The target is a tail assembly chaperone from Serratia: MNQYGPFKLYTPLPGTPAGEMANRIKAQFICTPDKQDWYELQKSFARNTLKVVYAENGVITQASDDASTLWPVDASVAEIPTEQIPKGFALPLAGADWQYNGQRVVPRVYTPEEQRAMAERRKQALMAEAESVLAPLERAVRLGMATNGEKSRLNAWEIYSVKLSRVDTNNAEWPTKPE

We start from a 75-residue minibinder: GASREALARVFRELEPRFKELSEEEMAAALVEEAGVRSERAAEYVALMVRFLEEYGPKAMERQLPVIISVVADDD

The binder meets the target through its third and fourth helices. Helix 3 lies against the target's Met21, Arg24 and Ile25 and reaches its aromatic Phe29 and Tyr39. Helix 4 runs along the target's loop from Lys26 to Gln28 and also touches its Ser68, Thr69 and Trp71.

All structures and effects here are computed, not measured, with each outcome reflecting how a model rates a predicted interface. Every mutation is made in the best binder so far, which we call the template.

## Design 1: position 59

We begin with asparagine in place of Ala59, which rests against the target's Tyr39. Predicted binding is stronger, and this becomes the template. The asparagine keeps that contact, reaches the target's Ser68 and hydrogen bonds to its Gln42. The amide probably supplies a polar partner that a methyl group cannot.

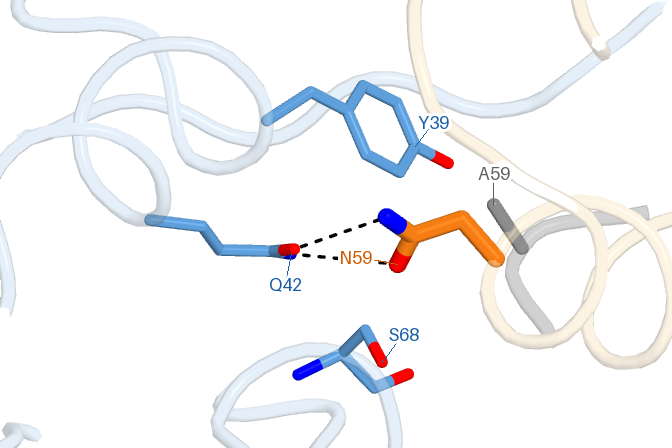
Asparagine (orange) in place of Ala59 (gray), with the target's Tyr39, Gln42 and Ser68 in blue. In every panel, a dashed line is a polar contact in that particular model; the text goes by what most predictions agree on, which may be fewer bonds.

## Design 2: position 4

Next comes lysine in place of Arg4, on helix 1, which has no lasting contact with the target. Predicted binding is essentially unchanged, so the template stays. Lysine also remains off the interface, which likely explains the indifference.

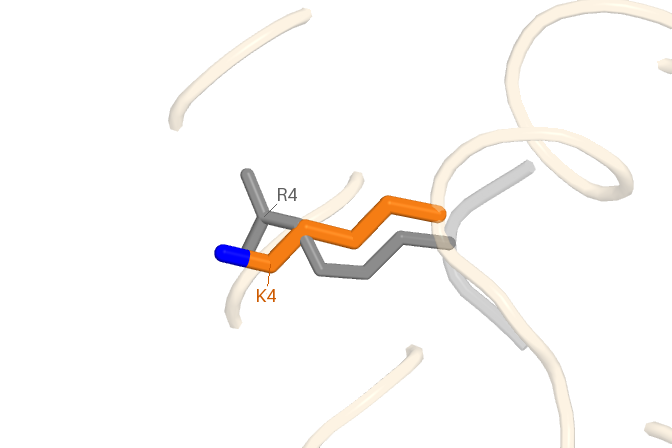
Lysine in place of Arg4, with no target residue near enough to show.

## Design 3: position 58

Now consider glycine in place of Lys58, which forms a salt bridge with the target's Asp66 and touches its Ser68 and Thr69. Predicted binding hardly moves, and we keep lysine. Glycine only grazes Ser68, so the lost contacts apparently add little on balance.

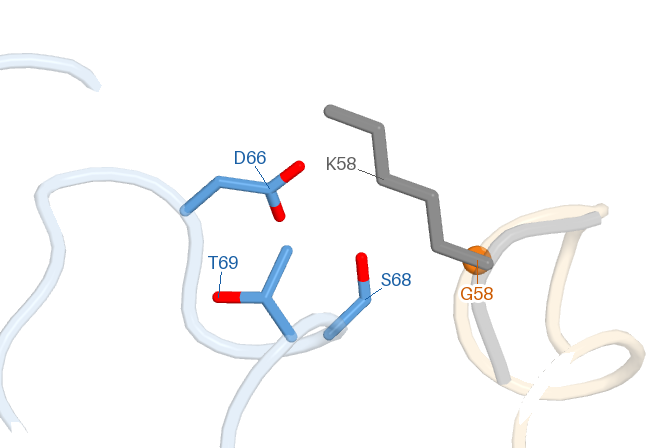
Glycine in place of Lys58, near the target's Asp66, Ser68 and Thr69.

## Design 4: position 70

Further along helix 4, we have alanine in place of Val70, which leans on the target's Lys26. The modelled interface improves, and alanine is carried forward. It still touches Lys26, while the binder's Val66 gains the target's Gln28 and the binder's Gln63 loses the target's Ala27. Perhaps the smaller side chain lets the helix settle differently.

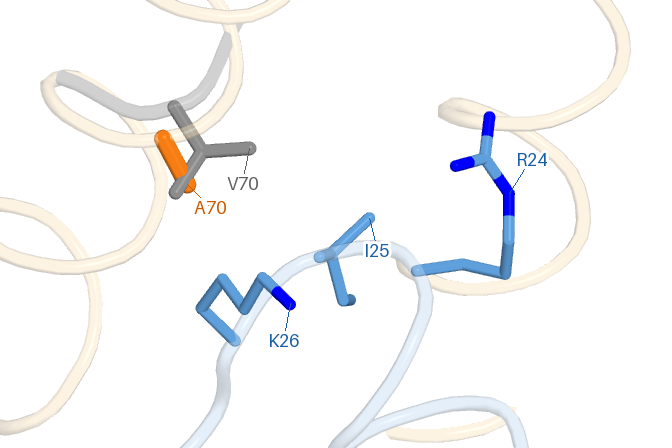
Alanine in place of Val70, beside the target's Arg24, Ile25 and Lys26.

## Design 5: position 59

What about serine in place of Asn59, which contacts the target's Tyr39, Gln42 and Ser68? Predicted binding is much weaker, so asparagine stays. Serine retains only Tyr39, and the binder's Glu54 loses its salt bridge to the target's Lys43. Like alanine, serine seems too short to reach Gln42.

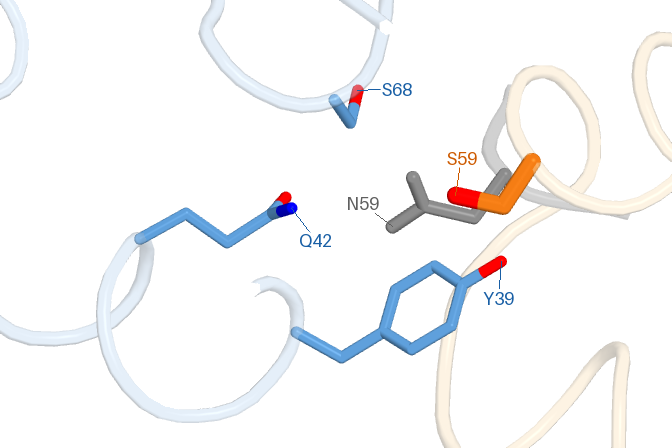
Serine in place of Asn59, with the target's Tyr39, Gln42 and Ser68.

## Design 6: position 44

On helix 3, we take asparagine in place of Tyr44, which lies against the target's Ile25. This mutation is predicted to stabilize the complex, and it joins the template. Asparagine keeps Ile25 and both touches and hydrogen bonds to the target's Arg24, while the binder's Ala70 now reaches Ile25 too. A compact amide plausibly suits arginine, a good hydrogen bond donor.

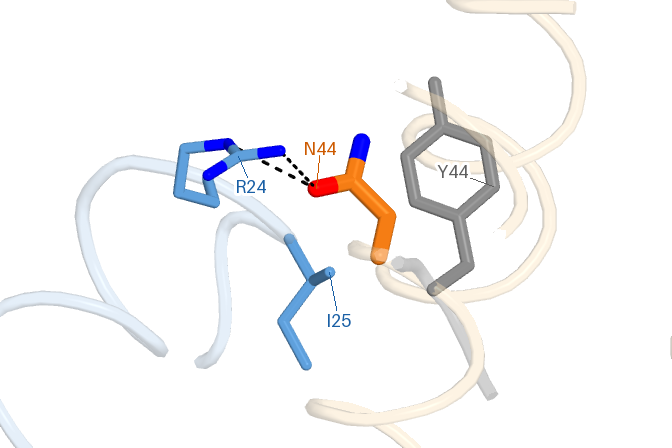
Asparagine in place of Tyr44, beside the target's Arg24 and Ile25.

## Design 7: position 44

Here is glutamate in place of Asn44, the residue now engaging the target's Arg24 and Ile25. The modelled interface deteriorates sharply, and we keep asparagine. You might expect a salt bridge with Arg24, but glutamate touches only Ile25. Its longer side chain may be poorly placed to pair with the arginine, despite the opposite charge.

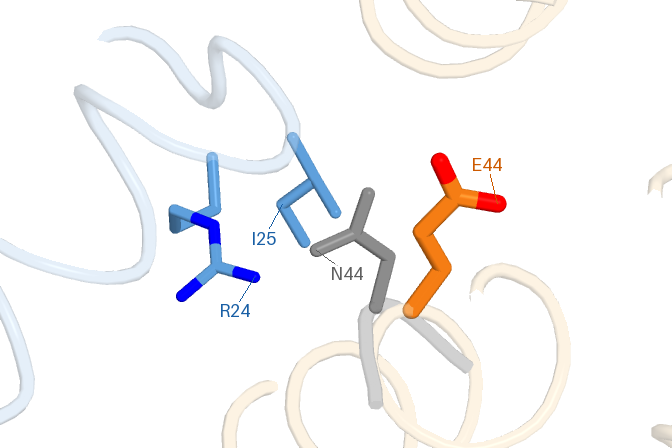
Glutamate in place of Asn44, with the target's Arg24 and Ile25.

## Design 8: position 43

One residue back, we have glycine in place of Glu43, which forms a salt bridge with the target's Arg24. Predicted binding is about the same, and the template stands. Glycine scarcely reaches the arginine, suggesting that this bridge is dispensable.

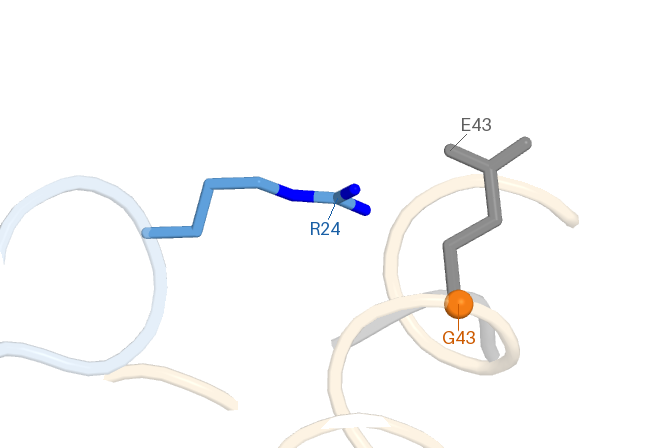
Glycine in place of Glu43, near the target's Arg24.

## Design 9: position 43

With isoleucine in place of Glu43, a branched hydrocarbon replaces that same partner of the target's Arg24. Predicted binding is again unchanged, and glutamate stays. Isoleucine only brushes the arginine. Salt bridges often gain little over contact with water, which may apply here.

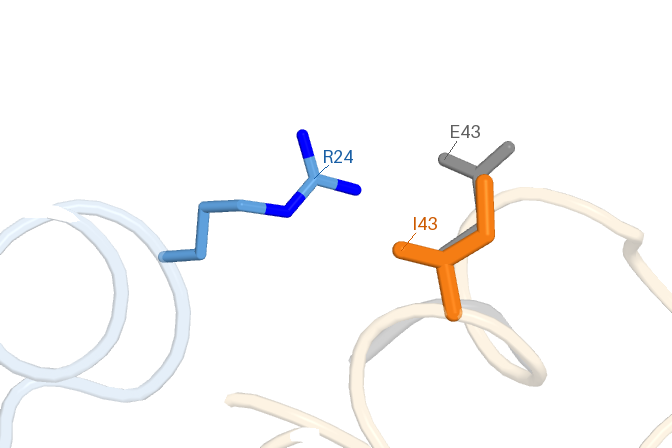
Isoleucine in place of Glu43, near the target's Arg24.

## Design 10: position 44

Now take tryptophan in place of Asn44, which touches the target's Ile25 and hydrogen bonds to its Arg24. Predicted binding is reduced, so asparagine remains. The ring contacts both residues without the hydrogen bond, and the binder's Leu47, Ile67 and Ala70 lose some packing. As with tyrosine, bulk appears to be a poor substitute for that bond.

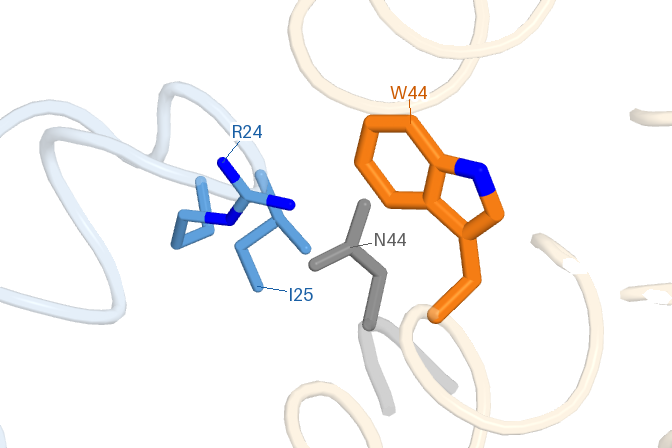
Tryptophan in place of Asn44, beside the target's Arg24 and Ile25.

## Design 11: position 40

This design has tyrosine in place of Arg40, whose positive charge sits near that of the target's Arg24. The mutation is predicted to destabilize the complex greatly, and it is dropped. Tyrosine makes only glancing contact with Arg24. Removing a like charge would ordinarily seem helpful, and the contacts do not explain this result.

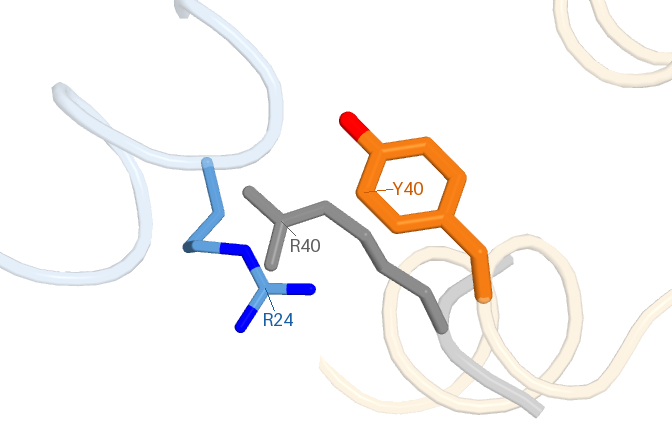
Tyrosine in place of Arg40, near the target's Arg24.

## Design 12: position 50

We turn to isoleucine in place of Arg50, which lies across the target's Pro17 and Met21. The modelled interface holds steady, and arginine stays. Isoleucine keeps only Met21, so the proline contact probably matters little.

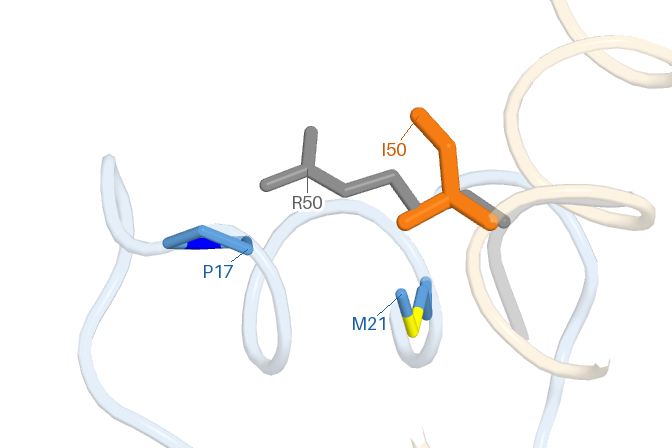
Isoleucine in place of Arg50, with the target's Pro17 and Met21.

## Design 13: position 63

Consider tryptophan in place of Gln63. The glutamine touches the target's Ala27 and Gln28, and hydrogen bonds to its Tyr39 and Gln28 backbone. Predicted binding is little changed, so we keep the template. Tryptophan loses the backbone bond, preserves the other contacts and reaches the target's Trp71. Added packing may offset losses here and elsewhere.

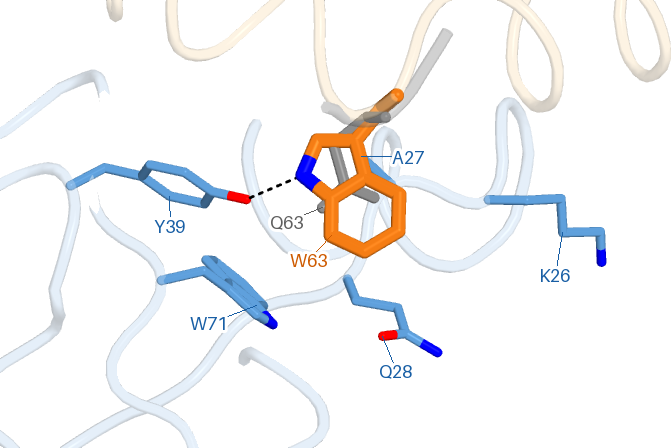
Tryptophan in place of Gln63, among the target's Lys26, Ala27, Gln28, Tyr39 and Trp71.

## Design 14: position 43

What happens with tryptophan in place of Glu43, the charged partner of the target's Arg24? Predicted binding stays level, and glutamate is retained. The ring lies against Arg24, which also gains a backbone hydrogen bond with the binder's Arg40. These contacts seem to bring no net advantage.

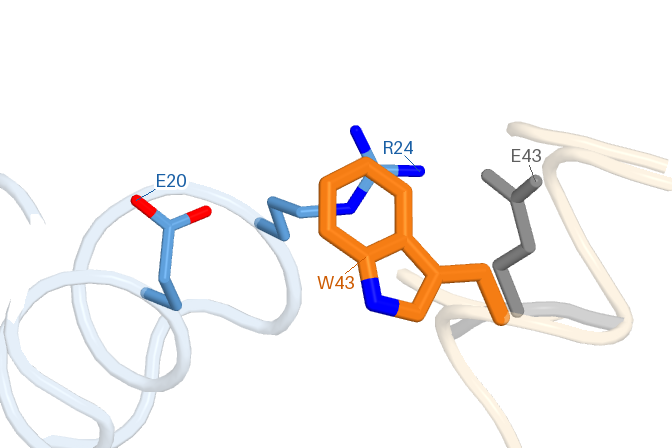
Tryptophan in place of Glu43, with the target's Glu20 and Arg24.

## Design 15: position 55

Next is glutamate in place of Tyr55, which nestles against the target's Phe29 and Tyr39. Predicted binding is far weaker, and tyrosine stays. The model cannot place this binder reliably, so we have no new contacts to interpret. A charged group probably cannot replace a ring against this aromatic patch.

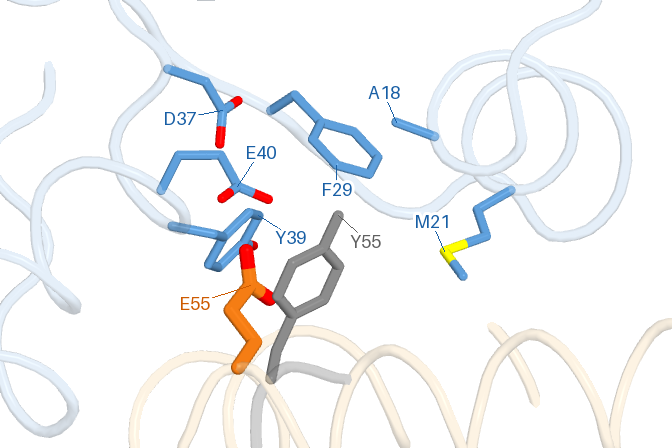
Glutamate in place of Tyr55, overlaid on the template's pose, near target residues including Met21, Phe29 and Tyr39.

## Design 16: position 43

Here we have threonine in place of Glu43, again replacing the salt bridge partner of the target's Arg24. Predicted binding is effectively unchanged, and the template stands. Threonine hardly meets the arginine, consistent with a tolerant position.

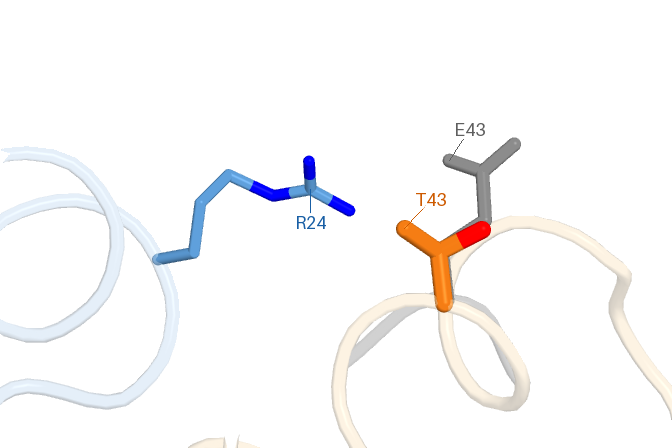
Threonine in place of Glu43, near the target's Arg24.

## What the predictions favor

The best binder is design 6, which carries Asn44, Asn59 and Ala70. Its predicted binding is much stronger than at the start, and its interface is modelled with confidence.

Its sequence is: GASREALARVFRELEPRFKELSEEEMAAALVEEAGVRSERAAENVALMVRFLEEYGPKNMERQLPVIISAVADDD

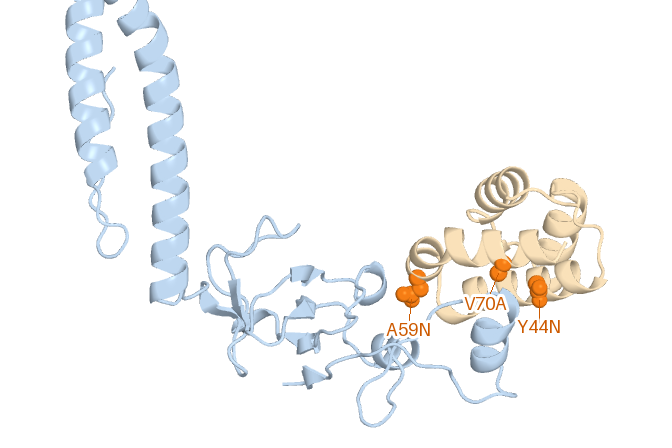
The whole complex, with the target pale blue, the binder pale orange and its Asn44, Asn59 and Ala70 side chains as orange spheres.

Against this target, the predictions favor well-placed neutral amides: one at binder position 44 for the target's Arg24, and one at 59 for its Gln42. They also favor small alanine at 70, an aromatic ring at 55 against the target's Phe29 and Tyr39, and arginine over tyrosine at 40, for reasons that remain unclear. The binder's Leu47, Phe51 and Ile67 supply hydrophobic packing, although no mutation tests them.

Binder positions 43, 50, 58 and 63 tolerate the replacements tried, even when a salt bridge disappears. The choices to avoid are glutamate or a bulky ring at 44, a side chain too short for the hydrogen bond at 59, tyrosine at 40, and a negative charge in place of the ring at 55.